# Shaping a minibinder for an archaeal PRC-barrel protein

The binder covers a surface of an archaeal PRC-barrel domain-containing protein where helices, strands and loops meet. A tryptophan and aliphatic side chains lie there among charged and polar residues, facing the first and third helices of the 64-residue minibinder.

Target sequence: MLAEILEKYKVINSVGNTIGKVKDIYLDLNTWNIVGFRISPGPLKKDFVLGPGEIVKFDTTDSTIIVNDDFEQDEIPKQPRKDMYPFDELKKHTVVDSEDKKIGKIYNLEIPYEKLKAFKVWRVLIKTGISERRLRLHPTEIKEVMETIKLKGREADYKEEAD

Starting binder: QRMSDEDEDTLDMLAFEYDVTRSEESLQAVIDYMAEKGGALSYAADSYLRSLGIDVEAAQAAHQ

Here is the predicted structure of the unmutated complex.
């Protein structure tokens, strides 16, 4: 499934009460695991982080996360950390190749939860500028995430998603 | 000779299964597939397998 789809999920507890909806996801950039979900419980309530370990059921048919009745609500980090990095922040950075050529921006992530039951990024999807090219690569090709996202290889080394 | 795109897609999923599980069974599945199919890997496939600690040269050398 795509990260963009996850950001539309509803969150309910095991008795069916609405908790909120997913607004963002958090990544550990060392492992590219999903380590948290940003939950919006409503416009006048504070957002919080839901840990993946609180999930009882992940229903891809109904786009619904079911959590423990006693789930913990963690505080939203004040700034991005390498071990707790928001996907919304990741999408803001320009991607450059190994020669500092501007490629584009990350617009999505592939997460094979339905097949492998894992909250781990399989592939990163990059949309190039006006050319409409879309690249698909493993997150291990990302050398660093700083002001820009720098790849280990050159743009020509990567396959286009359109396959 | 290059590994086909279809075969690389299969290899990619097997390698990711190893990345998730880190089991001996999943690692052996990657190695066995490479030995069965043979062929040169794209930059991306080669780079990914090496990042997982897989001995690409040894696995390719097992191909008949």
């Amino acid at each position: 499934m795509l990260a963009e789809i996850l950001e539309k999920y509803k969150v309910i507890n095991s008795v069916g009460n609405t908790i909120g909806k997913v607004k963002d996801i958090y990544l550990d950039l060392n492992t590219w695991n999903i380590v948290g979900f940003r939950i919006s419980p409503g416009p006048l309530k504070k957002d919080f982080v839901l840990g993946p370990g609180e999930i009882v059921k992940f229903d891809t048919t109904d786009s619904t996360i079911i959590v423990n009745d006693d789930f913990e609500q963690d505080e939203i980090p004040k700034q991005p950390r390498k071990d707790m990095y928001p996907f919304d922040e990741l999408k803001k950075h320009t991607v450059v190749d190994s020669e500092d050529k501007k490629i584009g921006k990350i617009y999505n992530l592939e997460i094979p939860y339905e097949k492998l039951k894992a909250f781990k990024v399989w592939r990163v999807l990059i949309k190039t500028g006006i050319s409409e090219r879309r690249l698909r690569l493993h997150p291990t090709e990302i050398k660093e995430v700083m002001e820009t996202i720098k790849l280990k290889g050159r743009e020509a080394d990567y396959k286009e998603e359109a396959d | 000779q290059r590994m086909s795109d279809e075969d690389e897609d299969t290899l990619d999923m097997l390698a990711f299964e190893y990345d998730v599980t880190r089991s001996e069974e999943s690692l052996q599945a990657v190695i066995d597939y490479m030995a069965e199919k043979g062929g040169a890997l794209s930059y991306a496939a080669d780079s990914y397998l090496r990042s997982l600690g897989i001995d690409v040269e040894a696995a390719q050398a097992a191909h008949q």

Every structure and binding outcome here is computed, not measured. Each candidate makes one change to the current lead, the best design so far, beginning with the starting binder. Residues numbered above 100 belong to the target, and the rest to the binder.

## 1. Candidate A44L

Is the A44L variant likely to gain or lose affinity for the target?

Result: It is predicted to lose a great deal. A44, in helix 3, only grazes target D157, and with leucine the model finds no reliable binding arrangement. There is probably too little room for a large hydrophobic group.

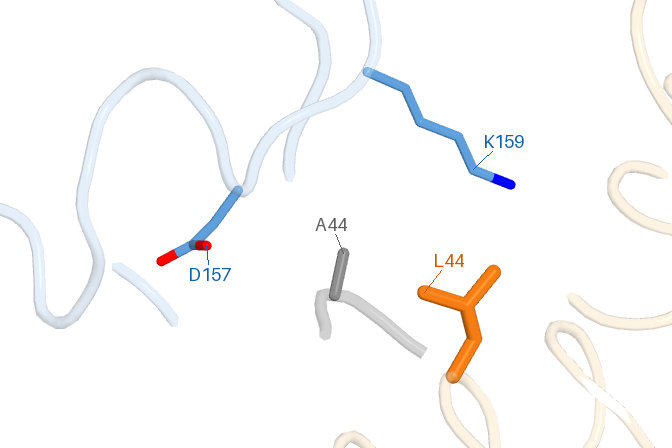
A44L, overlaid on the earlier design's pose, near target D157 and K159, with the old side chain gray, the new one orange and target residues blue. Only one of the repeated predictions is pictured each time, with dashes for its possible hydrogen bonds; only those that persist from model to model count as bonds in the text.

## 2. Candidate S47V

How would S47V change the binder's modelled engagement with the target?

Result: It weakens predicted engagement sharply. S47, in helix 3, hydrogen bonds to target E141, while the valine variant cannot be placed with confidence. Valine has no hydroxyl and may leave that carboxylate against a nonpolar group.

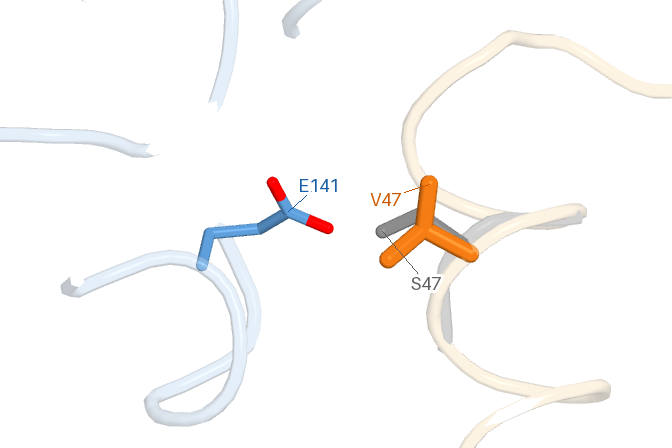
S47V beside target E141.

## 3. Candidate S42T

Is S42T expected to enhance or reduce affinity?

Result: It is expected to enhance it, and this candidate becomes the current lead. Loop residue S42 brushes target K159, and threonine, which adds a methyl group, holds no persistent contact in this model. The contacts do not explain the gain.

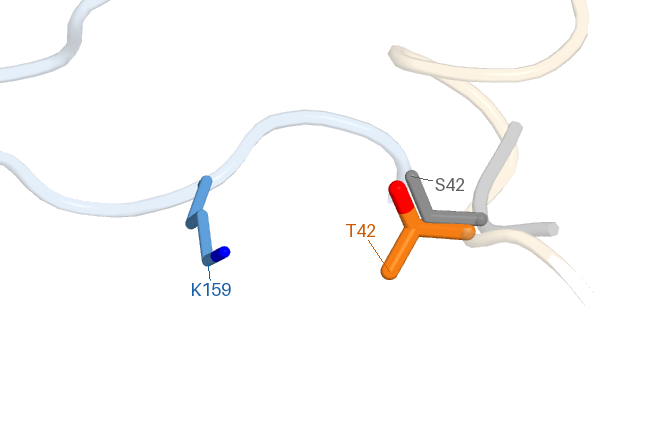
S42T near target K159.

## 4. Candidate A44S

Does A44S reduce predicted binding?

Result: No, it increases it, and the current lead now carries S42T+A44S. Where alanine only skims target D157, serine hydrogen bonds to its backbone. Given the leucine result, this spot seems to suit a small side chain that can offer a polar bond.

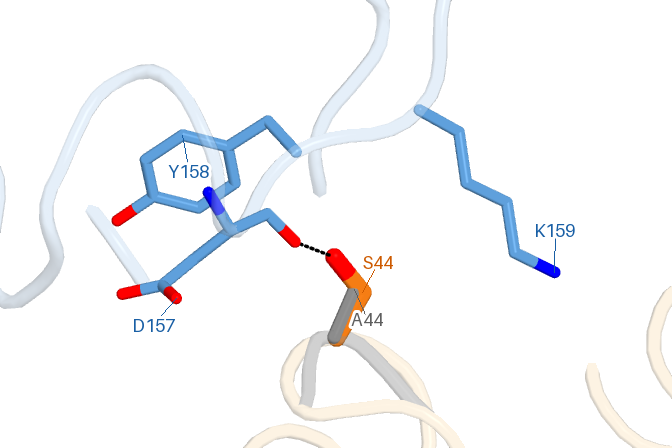
A44S with target D157, Y158 and K159.

## 5. Candidate Y43H

If the Y43H variant were built, would it be expected to outbind the current lead?

Result: Probably not; it is predicted to fall far short. Y43, in helix 3, hydrogen bonds to target E141 and rests against E141, G153, D157 and Y158. Histidine keeps only the D157 packing, apparently too short to span the site. New salt bridges from helix 1 do not compensate.

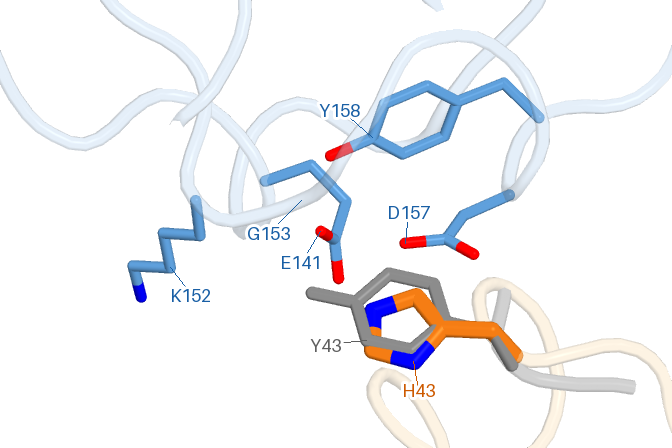
Y43H among target E141, K152, G153, D157 and Y158.

## 6. Candidate Y43R

True or false: with Y43R, is predicted binding weaker than the current lead's?

Result: True, it is modelled to bind less well. Arginine forms salt bridges with target E141 and D157 and a hydrogen bond to Y158, but tyrosine's packing disappears, as does the bond from binder S47 to E141. Reach and complementary charge may explain why it suffers less than histidine, yet neither replaces the tyrosine.

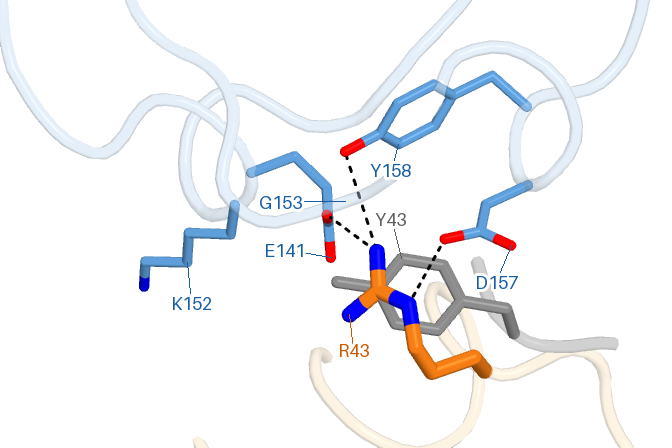
Y43R among target E141, K152, G153, D157 and Y158.

## 7. Candidate E17S

Is the E17S variant likely to gain or lose affinity?

Result: Likely neither; predicted affinity holds, and the current lead stays. At this helix 1 position, serine lies against target L116 just as glutamate does, although binder V20 loses touch with that leucine. Glutamate's length and charge seem dispensable.

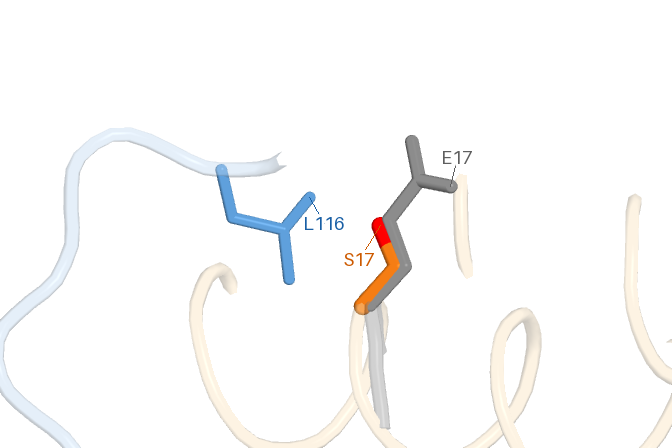
E17S beside target L116.

## 8. Candidate Y48K

How would Y48K alter engagement in the model?

Result: It weakens predicted engagement greatly. Y48, in helix 3, lies across target H138 and T140. Lysine touches H138 and hydrogen bonds to it but leaves T140, and binder Y43 loses its bond to E141. A thin, flexible chain probably cannot cover the surface that the ring does.

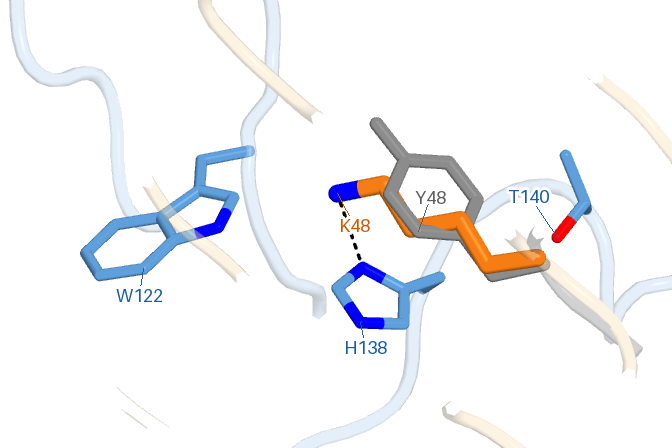
Y48K with target W122, H138 and T140.

## 9. Candidate F16I

Is F16I expected to raise or lower affinity?

Result: It is expected to lower it substantially. F16, in helix 1, nestles among target P112, L116, K120, V121 and W122, whereas isoleucine reaches only L116 and W122. Both are hydrophobic, so the ring's size and shape appear to be what fills this hollow.

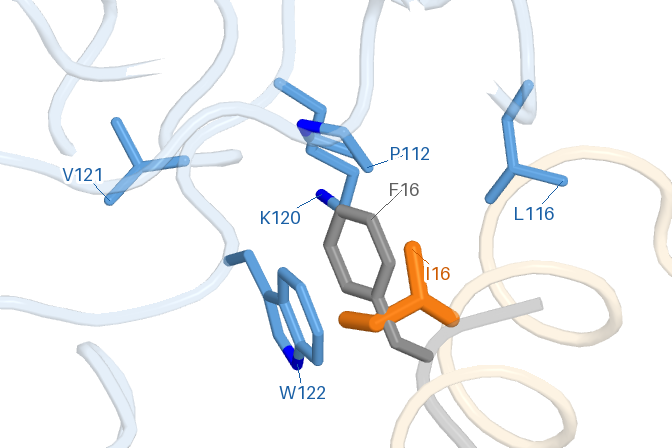
F16I among target P112, L116, K120, V121 and W122.

## 10. Candidate Y48R

Does Y48R reduce predicted binding?

Result: Yes, it reduces it, though less severely than lysine does. Arginine keeps tyrosine's contact with target H138 but also gives up T140. Its flat guanidinium group may partly imitate a ring, while still leaving the patch incompletely covered.

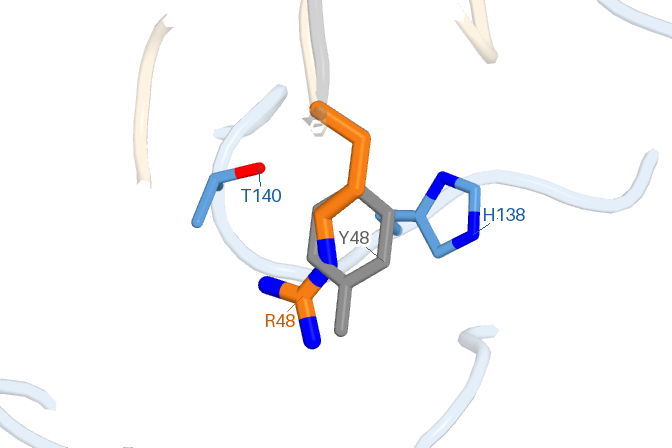
Y48R beside target H138 and T140.

## 11. Candidate S51Y

Would the S51Y variant, if made, be expected to beat the current lead?

Result: Probably not; the two are predicted to be about even, so serine stays. Both side chains lean on target T140 from helix 3. The ring finds no further partner, suggesting that there is space here but little reward for filling it.

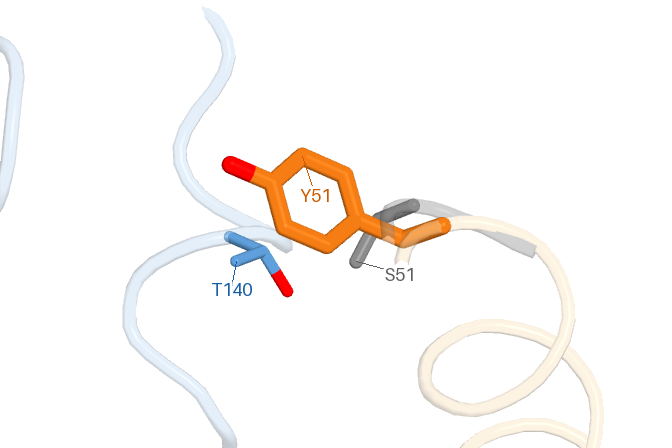
S51Y beside target T140.

## 12. Candidate M13R

True or false: does M13R leave predicted binding below the current lead's?

Result: True, it is computed to bind less well. M13, in helix 1, sits against target P112, K115 and W122, while arginine only just reaches W122. Salt bridges from binder E8 to K159 and D9 to R136 also vanish. A long, positive side chain may be unwelcome so near K115.

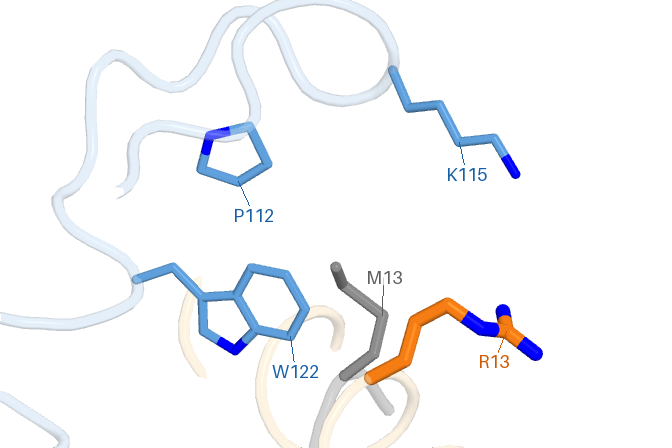
M13R with target P112, K115 and W122.

## 13. Candidate E8Q

Is the E8Q variant likely to gain or lose affinity?

Result: Likely neither; predicted affinity is about the same, and E8 is kept. Glutamine gives up this helix 1 residue's salt bridge to target K159 and finds no lasting partner. The bridge seems to add little, as is common for charge pairs exposed to water.

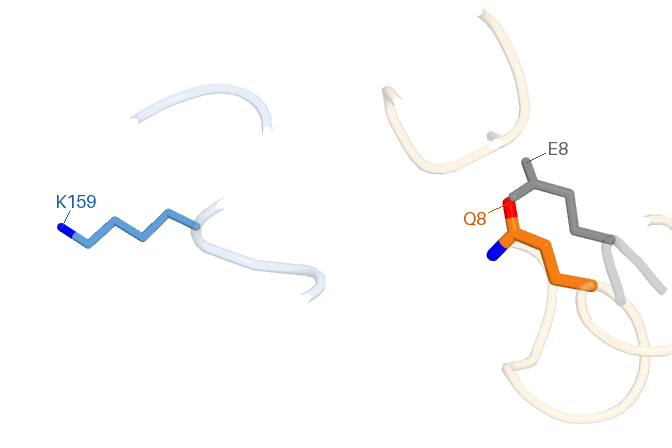
E8Q near target K159.

## 14. Candidate V20E

How would V20E affect modelled engagement?

Result: It weakens predicted engagement markedly. V20, in helix 1, touches target L116 and A118. Glutamate leaves both to lie against K120, and binder F16 also loses L116. A carboxylate probably fits this nonpolar spot poorly and unsettles the neighbouring packing.

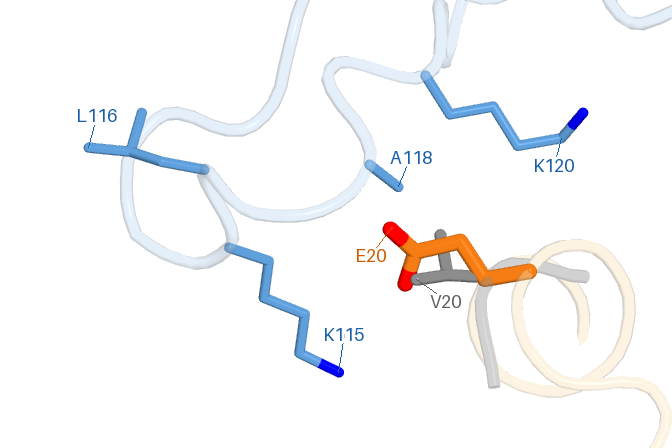
V20E with target K115, L116, A118 and K120.

## 15. Candidate A45V

Is A45V expected to enhance or reduce affinity?

Result: It is expected to enhance it, making S42T+A44S+A45V the current lead. A45, in helix 3, has no persistent target contact, and valine only grazes K159. Binder V20 also gains contact with target K120. The added bulk may subtly adjust how the binder sits, but these small differences do not establish a cause.

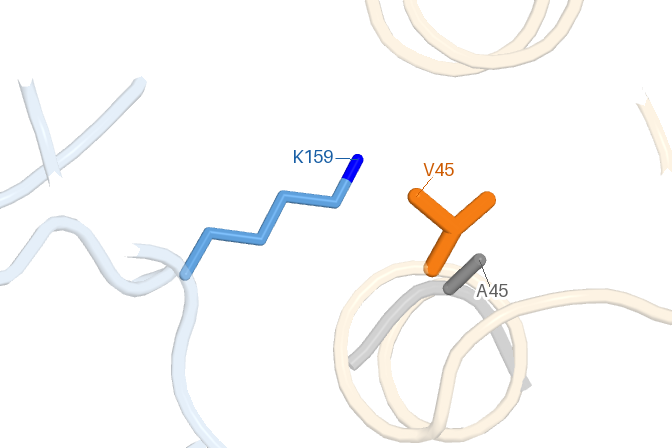
A45V near target K159.

## 16. Candidate D9E

Does D9E reduce predicted binding?

Result: No, predicted binding holds, and the current lead stays. D9, in helix 1, forms salt bridges with target R136 and K159, whereas the longer glutamate pairs with R123 and R136. This basic cluster appears to offer a partner to an acid of either length.

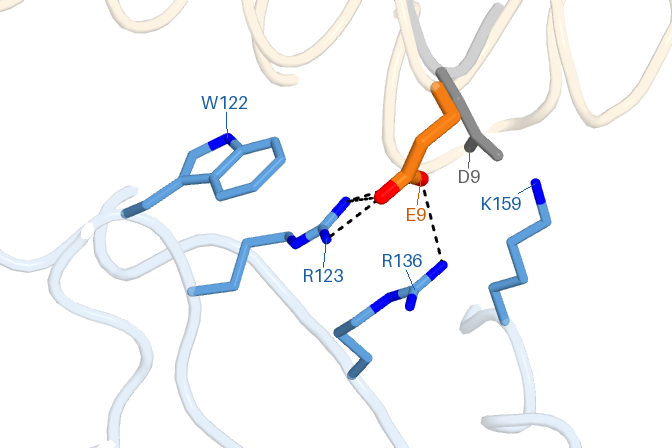
D9E with target W122, R123, R136 and K159.

## 17. Candidate V20L

If built, would the V20L variant be expected to outdo the current lead?

Result: Probably not; it is predicted to fall short. Leucine keeps valine's contacts with target A118 and K120 but loses L116, while binder M13 shifts from P112 and K115 toward L116. Leucine costs less than glutamate, suggesting that nonpolar character helps but valine's compact shape matters too.

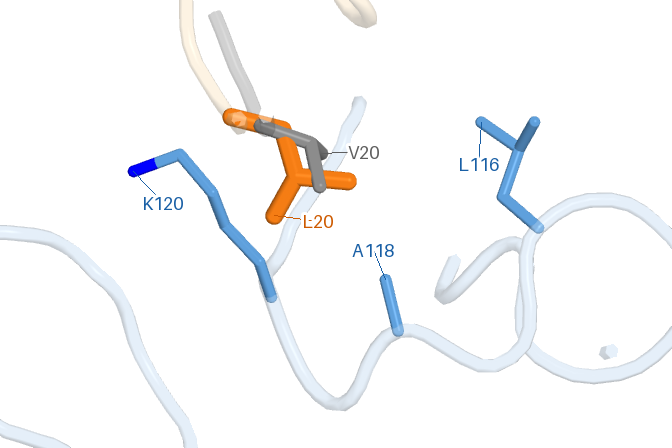
V20L with target L116, A118 and K120.

## 18. Candidate M13A

True or false: with M13A, is predicted binding weaker than the current lead's?

Result: False; it is modelled to bind about as well, and methionine stays. Alanine retains contact with target W122 while giving up P112 and K115. Arginine's penalty therefore probably comes from its charge or bulk, rather than from losing methionine's packing.

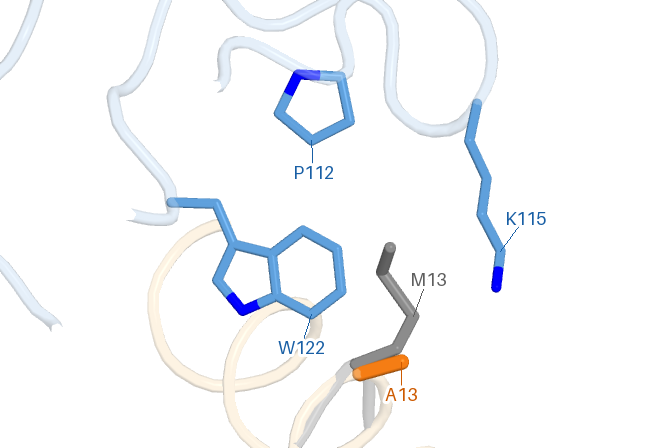
M13A with target P112, K115 and W122.

## What this target wants from a binder

The best design carries S42T+A44S+A45V. It is predicted to bind far better than the starting binder, with a confidently modelled interface.

Final binder: QRMSDEDEDTLDMLAFEYDVTRSEESLQAVIDYMAEKGGALTYSVDSYLRSLGIDVEAAQAAHQ

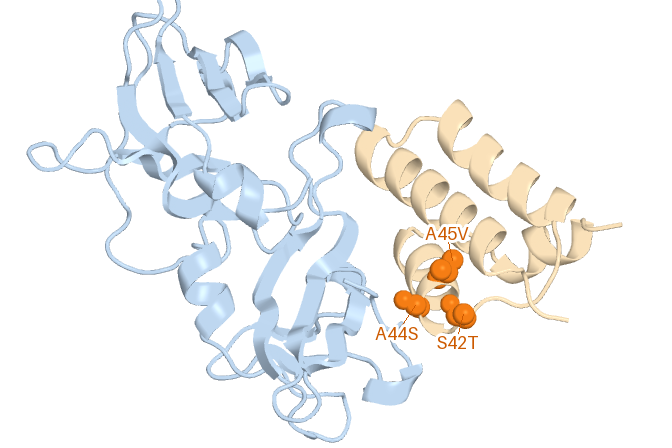
The whole final complex, with the target pale blue, the binder pale orange and side chains that differ from the start shown as orange spheres.

The predictions favor aromatic anchors on the binder: F16 in the hollow beside target W122, Y43 reaching target E141 and Y158, and Y48 across target H138 and T140. They also favor a compact, nonpolar V20 near target L116 and A118, and the small hydroxyl-bearing S47 facing target E141.

The predicted gains come from modest changes around the start of helix 3: threonine at 42, serine at 44 and valine at 45. Their causes remain uncertain. In the final model T42 rests against target K159, but the S44 hydrogen bond is not among the persistent contacts.

Binder acids meet the target's basic residues, with D9 near R136, D12 near R123 and D19 near K120, though D12 and D19 are never varied. Positions 8, 9, 13, 17 and 51 each tolerate a substitution without a predicted gain.

The predictions argue against a bulky side chain at 44, valine at 47, arginine at 13, and a charged or larger residue at 20. They also discourage trading the aromatic anchors for smaller or charged side chains, even when the replacement makes new hydrogen bonds or salt bridges.